The target was an SRPBCC family protein with this sequence: MYSIEQINYIKAPAATIYKALTTAEGLGQVWTRKLEVKPELGFVNVFDFDEGYLTKMEVTDLQANTLVSWKCVASDQEWVGTGISFELSEEEKATTVLLKHHDWRELTDYYRWCSYNWAMFLFRLKKYTESLN

The starting minibinder had this sequence: DEKKEKRKKILKEMLEFFKEKGMFDEQEQEDFEDMIDDGDDDESDFLLFLQMFSQFAHSNNDEDFYDYFENFEGYFDLLSDKFKELLKKLFKKK

Here is the predicted structure of the unmutated complex.
Amino acid sequence: MYSIEQINYIKAPAATIYKALTTAEGLGQVWTRKLEVKPELGFVNVFDFDEGYLTKMEVTDLQANTLVSWKCVASDQEWVGTGISFELSEEEKATTVLLKHHDWRELTDYYRWCSYNWAMFLFRLKKYTESLN
Amino acid sequence: DEKKEKRKKILKEMLEFFKEKGMFDEQEQEDFEDMIDDGDDDESDFLLFLQMFSQFAHSNNDEDFYDYFENFEGYFDLLSDKFKELLKKLFKKK
Repeated sequence: MYSIEQINYIKAPAATIYKALTTAEGLGQVWTRKLEVKPELGFVNVFDFDEGYLTKMEVTDLQANTLVSWKCVASDQEWVGTGISFELSEEEKATTVLLKHHDWRELTDYYRWCSYNWAMFLFRLKKYTESLN
Repeated sequence: DEKKEKRKKILKEMLEFFKEKGMFDEQEQEDFEDMIDDGDDDESDFLLFLQMFSQFAHSNNDEDFYDYFENFEGYFDLLSDKFKELLKKLFKKK
């Protein structure tokens, strides 16, 4: 099993970043506008990237301002069964965000493409959340 | 300060490299350039691009990417000790 792992240093409170990662407004700014999201354990978040299928992510863990975890229950076949987590570690004026997209079965071209797209996600997250201060 | 200017220059060169490889379109490049130009802390942007570049180099096993990888240690010297330690957390496997 393989993992995409990236770390970012965002000059925003953990609460701001947590809210961005758990609400339709935040994820709508950072990922896709076509979504249904609730910060509830067991809720299945739905994202539409206009690819002919929906991406459905079950919320598996929520720790206020420190952890958001999802499990992919529907998407491209390579995504199904993978998990995504965001770990937030707040400092005085910034938060470290550790992203993991884990339990990939193979190191494919799509895996590599998703690695780049996760970096894009983190740039957009940083830009969005820093603008709210 | 001398390191800050070097980091910004390298960031723009990396953006051009990724664009030439077809990793993103003109709108995405404009978004990235705005992020770099508007940011007061280019070190964290540099950290993200180093991670993207390292993942790209690791994934492609190409001589052009190995040439970039060999220069990569010099790019890490442009990071503060704090940001070097952040990257080390990603590579806890020895």

All structures and outcomes here were predicted, and none was measured.

## Mutant 1: L90Y

Leu90, in binder helix 5, lay against Glu5 on a target strand. Of the starting design and the L90Y mutant, the better predicted binder was the mutant, which became the best design so far. Tyr90 reached target Ile7, Thr96 and Leu98, and its ring probably covered this largely nonpolar patch better than leucine could.

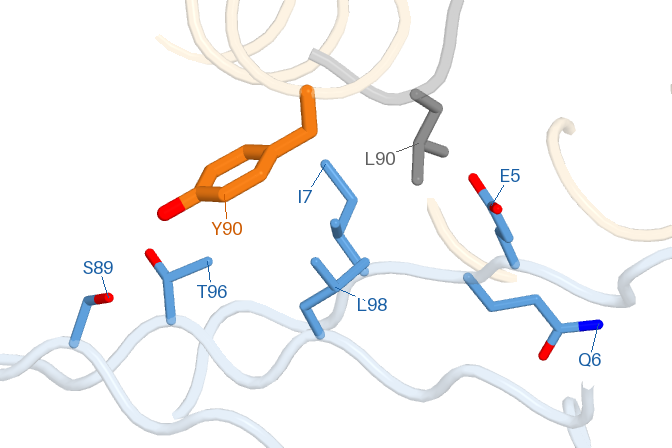
L90Y near target Ile7, Thr96 and Leu98, with the old side chain gray, the new one orange and target residues blue. Dashes in these pictures mark polar contacts in a single prediction; some don't hold up in repeat predictions, and the text doesn't count them.

## Mutant 2: S59E+F91N

Ser59, in binder helix 3, hydrogen-bonded to target Arg112, while binder loop residue Phe91 touched target Glu5, Gln6 and Ile7. With S59E+F91N swapped in, predicted binding ended up far weaker, and both were dropped. No reliable pose emerged, so contacts could not show which mutation did the damage.

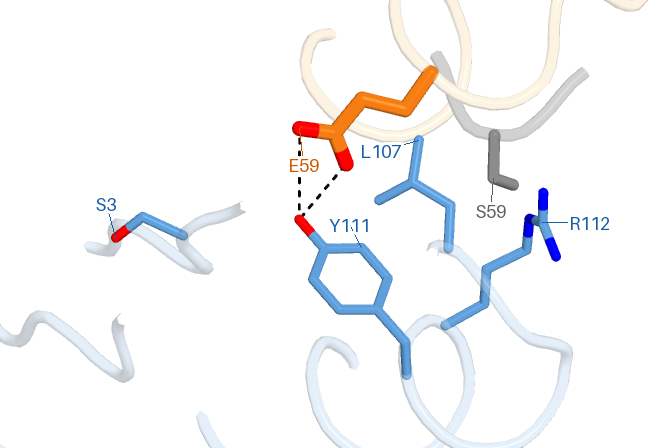
S59E with target Ser3, Leu107, Tyr111 and Arg112.

## Mutant 3: E28Q+F56I

Glu28, in binder helix 2, had no consistent target contact, and Phe56, in helix 3, leaned on target Arg112. Owing to E28Q+F56I, the modelled complex strengthened greatly, and both were kept. Gln28 met target Trp113 and Tyr116, with a backbone hydrogen bond to the latter. Ile56 touched target Ser115 as well as Arg112, perhaps fitting this helix better than the bulkier ring.

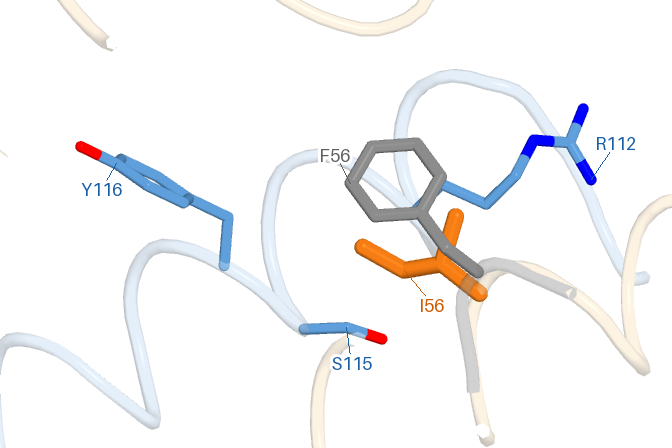
F56I with target Arg112, Ser115 and Tyr116.

## Mutant 4: D31W+D38E+M52T

In binder helix 2, Asp31 had no regular partner and Asp38 formed a salt bridge with target Lys127. Met52, in helix 3, rested on target Tyr116 and Ala119. With D31W+D38E+M52T, predicted binding suffered, and the set was discarded. Trp31 only grazed Tyr116, Glu38 traded the salt bridge for a backbone hydrogen bond, and Thr52 left Tyr116 while hydrogen-bonding to target Gln6. Lost packing or charge pairing could each have contributed.

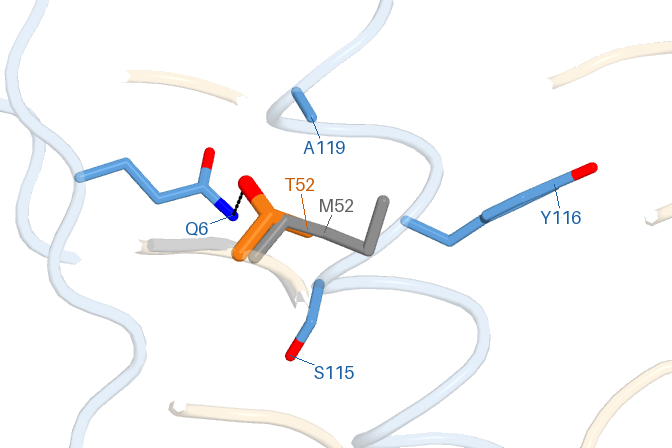
M52T with target Gln6, Ser115, Tyr116 and Ala119.

## Mutant 5: F24L

Phe24, in a binder loop, sat against target Tyr116. Between the best design so far and the F24L mutant, predicted binding favored the former, so Phe24 stayed. Leu24 still touched Tyr116, which suggested that an aromatic ring suited the tyrosine better than a smaller aliphatic group.

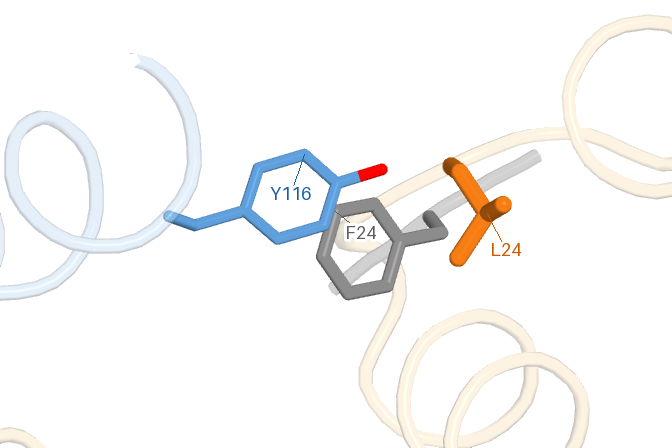
F24L beside target Tyr116, with the old binder laid onto the new pose.

## Mutant 6: I56Q

Ile56, in binder helix 3, contacted target Arg112 and Ser115. Swapping in I56Q gave a weaker predicted binder, and isoleucine was retained. Gln56 still touched Arg112 and hydrogen-bonded to its backbone but lost Ser115. The new bond apparently did not repay the cost of putting a polar amide in place of compact nonpolar packing.

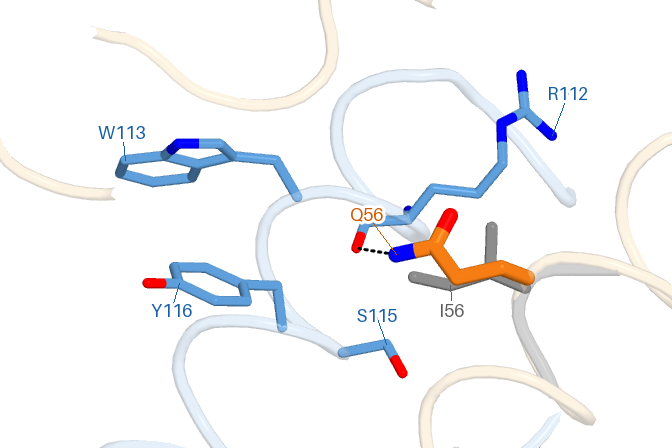
I56Q with target Arg112, Trp113, Ser115 and Tyr116.

## Mutant 7: Q28E

Binder Gln28 touched target Trp113 and Tyr116, and Q28E restored the original glutamate. The modelled complex held about as well as before, and Gln28 stayed. Glu28 kept only the Trp113 contact. Since this reversal made so little difference, F56I evidently supplied most of the gain in mutant 3.

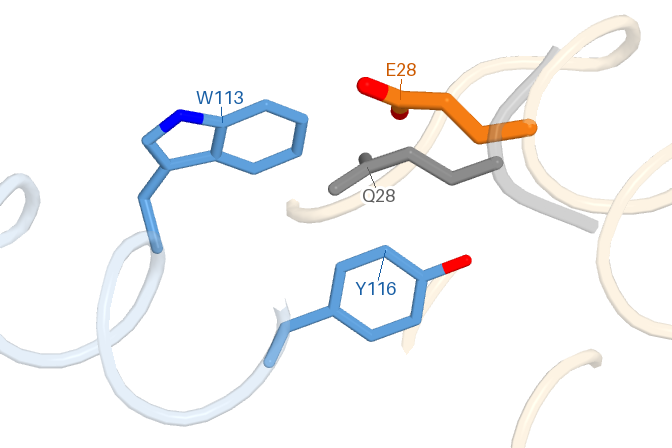
Q28E with target Trp113 and Tyr116.

## Mutant 8: F53V

Phe53, in binder helix 3, made no lasting contact with the target. In the case of F53V, predicted binding suffered, and the mutation was rejected. Val53 made none either, so interface contacts did not explain the loss. The ring may have supported the binder's own fold.

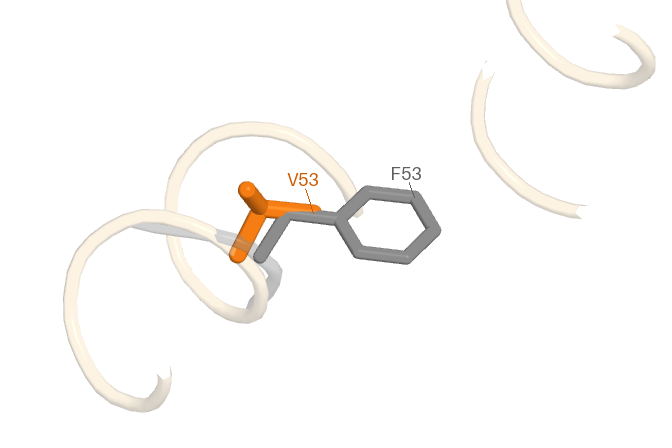
F53V, with no target residue close enough to be drawn.

## Mutant 9: M52Y

Met52, in binder helix 3, lay on target Tyr116 and Ala119. Of the best design so far and the M52Y mutant, the former was by far the better predicted binder and was kept. Tyr52 touched target Ser115 and Tyr116 but left Ala119, while binder Phe49 lost target Phe123 and binder Ile56 lost Ser115. The rigid ring probably crowded a space that flexible methionine fitted.

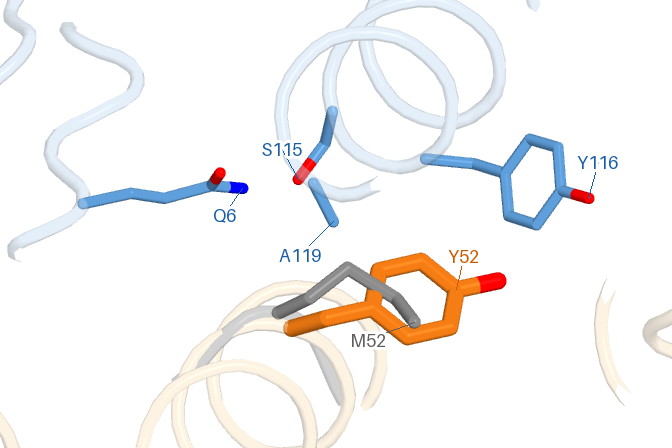
M52Y with target Gln6, Ser115, Tyr116 and Ala119.

## Mutant 10: E20N+M23F+D41W

Glu20, in binder helix 1, had no stable target contact. In the binder's loops, Met23 touched target Arg112, and Asp41 formed salt bridges with target Lys11 and Lys126. With E20N+M23F+D41W swapped in, predicted binding ended up stronger, making this the best design so far.

Asn20 remained unengaged, Phe23 kept Arg112, and Trp41 gave up the salt bridges to lie against target Phe123. Binder Asp45 now paired with Lys126. Added aromatic packing was a plausible cause, though none of the mutations was tested alone.

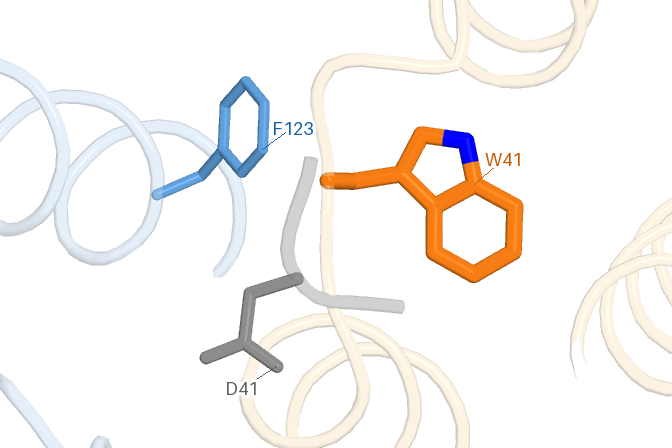
D41W beside target Phe123, with the old binder laid onto the new pose.

## Mutant 11: D45H

Asp45, in binder helix 3, touched target Phe123 and formed a salt bridge with target Lys126. Owing to D45H, the modelled complex weakened, so aspartate stayed. His45 touched both residues without the salt bridge, pointing to the negative charge as the useful feature.

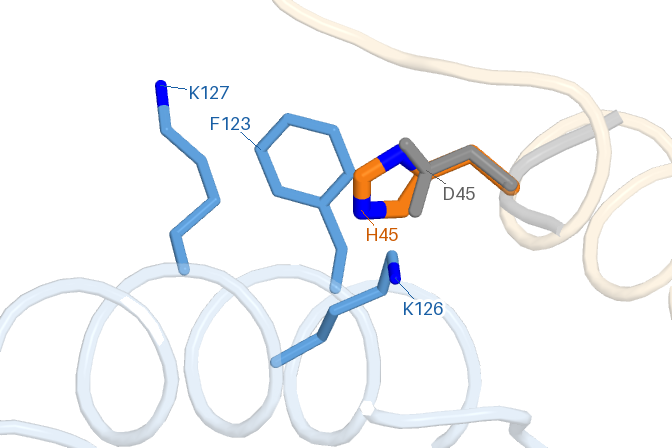
D45H with target Phe123, Lys126 and Lys127.

## Mutant 12: Q55Y+S59G

In binder helix 3, Gln55 hydrogen-bonded to target Tyr111 and the backbone of target Ser3 and Glu5. Binder Ser59 nestled against target Leu107, Tyr111 and Arg112. With Q55Y+S59G, predicted binding suffered, and neither was kept. Tyr55 lay on target Ile4 and Glu5 but retained only the Glu5 hydrogen bond, and Gly59 kept only its backbone bond to Arg112. Either loss could have mattered, as could glycine's tendency to loosen helices.

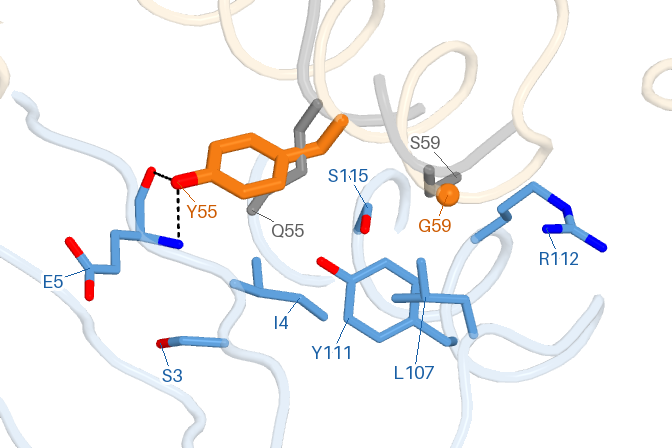
Q55Y+S59G with target Ser3, Ile4, Glu5, Leu107, Tyr111 and Arg112.

## Mutant 13: F24I+D31E+Q55Y

On the binder, Phe24 touched target Tyr116, Asp31 lacked a regular partner, and Gln55 bonded to target Ser3, Glu5 and Tyr111. Against the F24I+D31E+Q55Y mutant, the best design so far was the better predicted binder and stayed. Ile24 still met Tyr116, Glu31 found no partner, and Tyr55 again lost the Ser3 and Tyr111 bonds. Given the F24L result, removing the ring at position 24 probably contributed.

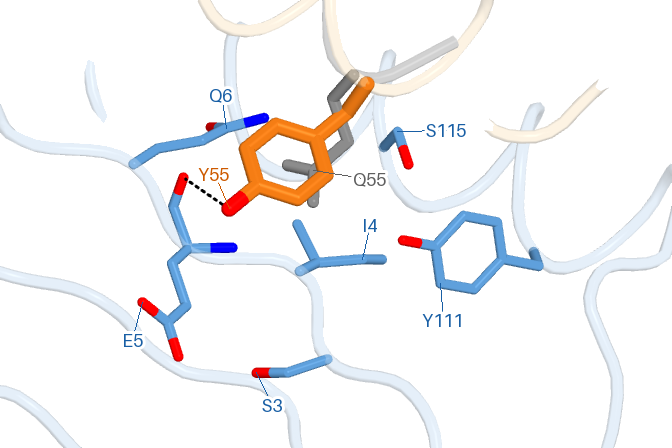
Q55Y with target Ser3, Ile4, Glu5 and Tyr111.

## Mutant 14: D45Q+F83E

Binder Asp45 paired with target Lys126, and Phe83, in binder helix 5, rested on target Tyr9. Swapping in D45Q+F83E left a weaker predicted binder, which was set aside. Gln45 gained a hydrogen bond to target Asn8 but lost the salt bridge, and Glu83 lost Tyr9. Both the missing charge pair and the missing aromatic contact were plausible causes.

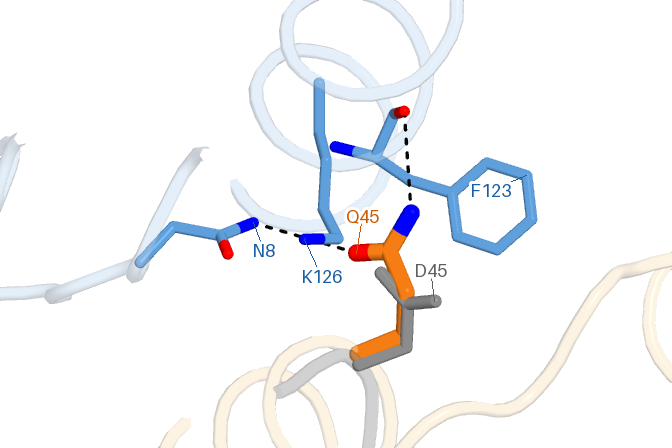
D45Q with target Asn8, Phe123 and Lys126.

## Mutant 15: I10L

Ile10, in binder helix 1, had no persistent target contact. After I10L, the modelled complex stayed about as strong as before, and the mutation was not adopted. Leu10 was likewise unengaged, as might be expected of a conservative exchange away from the interface.

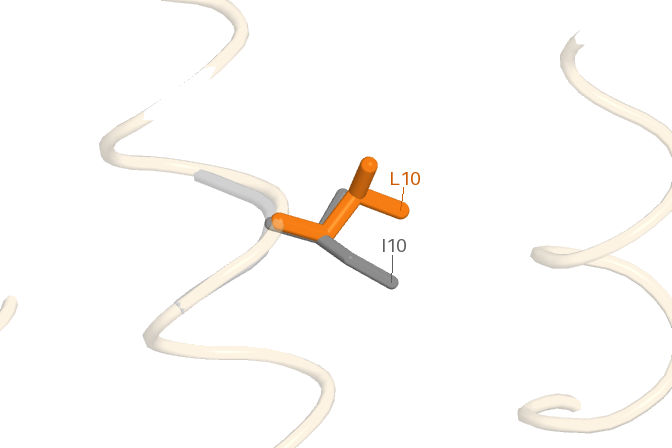
I10L, with no target residue near enough to be drawn.

## Mutant 16: D45H+Q55Y

In binder helix 3, Asp45 paired with target Lys126, and Gln55 bonded to target Ser3, Glu5 and Tyr111. As for D45H+Q55Y, predicted binding suffered, and the pair was dropped. His45 lacked the salt bridge, and Tyr55 hydrogen-bonded only to Glu5. D45H had been harmful alone, so it may have accounted for this result.

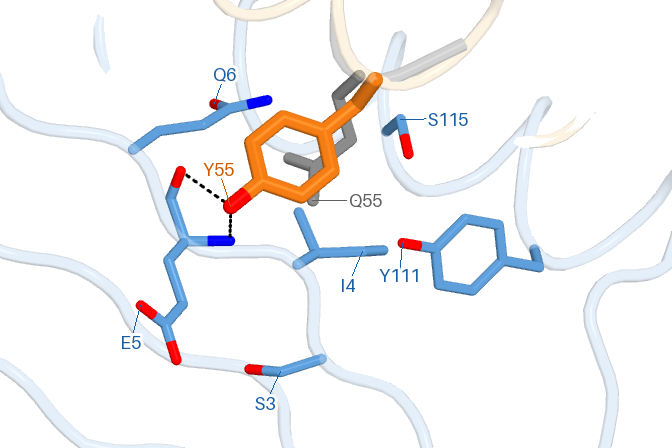
Q55Y with target Ser3, Glu5, Gln6 and Tyr111.

## Mutant 17: D31E

Asp31, in binder helix 2, had no consistent target partner. Of the best design so far and the D31E mutant, neither was clearly the better predicted binder, so Asp31 stayed. The longer Glu31 hydrogen-bonded to target Tyr116, touched target Met120 and formed a salt bridge with target Arg124. The cost of ordering and desolvating the glutamate may have offset these contacts.

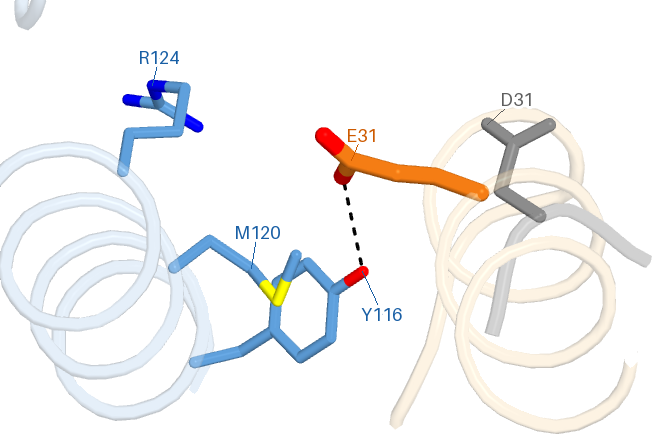
D31E with target Tyr116, Met120 and Arg124.

## Mutant 18: E70K+F83E

Glu70, in binder helix 4, made no regular target contact, while binder Phe83 lay on target Tyr9. With E70K+F83E swapped in, predicted binding ended up weaker, and both were rejected. Neither new residue engaged the target, and binder Leu86 and Tyr90 lost target Tyr9 and Ile7, respectively. A charge at position 83 probably disturbed the packing of helix 5, although F83E was never tested alone.

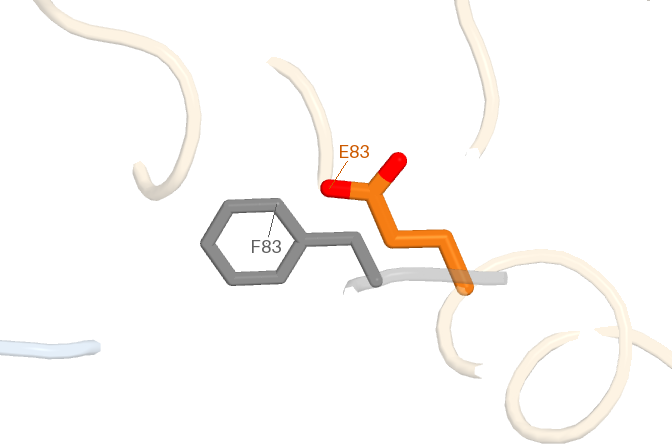
F83E, with the old binder laid onto the new pose and no target residue close enough to be drawn.

## Mutant 19: Q55Y+N60A

Binder Gln55 bonded to target Ser3, Glu5 and Tyr111, and binder loop residue Asn60 only brushed target Arg112. After Q55Y+N60A, the modelled complex was about as strong as before, and the pair was not carried forward. Tyr55 lay on target Ile4 and Glu5 without hydrogen bonds, and Ala60 settled against Arg112. Either tyrosine cost little or N60A compensated for it.

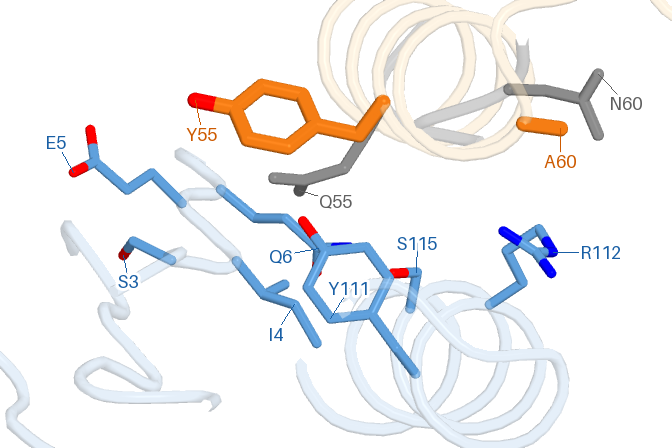
Q55Y+N60A with target Ser3, Ile4, Glu5, Tyr111 and Arg112.

## What the target wants from a binder

The best design overall was mutant 10, which carried E20N+M23F+E28Q+D41W+F56I+L90Y and was predicted to bind far better than the start.

Its sequence was: DEKKEKRKKILKEMLEFFKNKGFFDEQQQEDFEDMIDDGDWDESDFLLFLQMFSQIAHSNNDEDFYDYFENFEGYFDLLSDKFKELLKKYFKKK

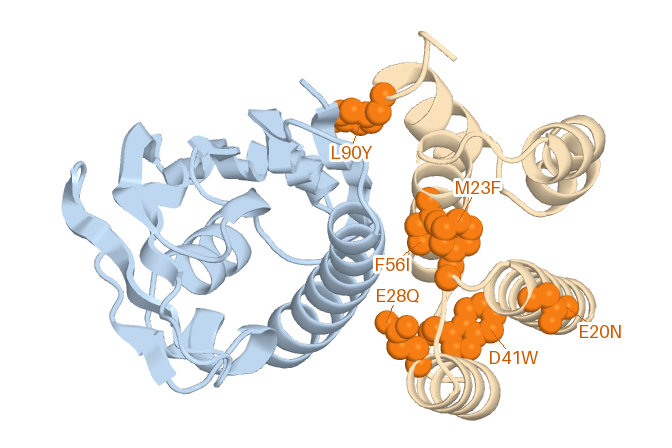
The final complex, with the target pale blue, the binder pale orange and side chains that differ from the start as orange spheres.

Binder helix 3 carried the modelled interface. Its Gln51 and Gln55 hydrogen-bonded to the backbone of the target strand spanning Ser3 to Ile7, while its Leu48, Phe49 and Met52 covered the target's helical face from Tyr116 to Phe123. On this binder helix, the predictions favored flexible methionine at 52, compact nonpolar isoleucine at 56, and a negative charge at 45 opposite target Lys126. They also favored phenylalanine at 53, possibly for the fold. Binder Gln55 and Ser59 seemed worth keeping, though neither was changed alone.

Around that helix, the predictions favored aromatic binder residues: Phe24 against target Tyr116, and Tyr90 against target Ile7, Thr96 and Leu98. Support for binder Phe83 on target Tyr9 and binder Trp41 on target Phe123 came only from combined mutations.

The predictions argued most clearly against tyrosine at binder position 52 and the S59E+F91N pair. They also disfavored glutamine at 56, smaller aliphatic residues at 24 or 53, loss of the charge at 45 and, less certainly, glutamate at 83. Extra polar contacts at 31 or 56 brought no predicted gain.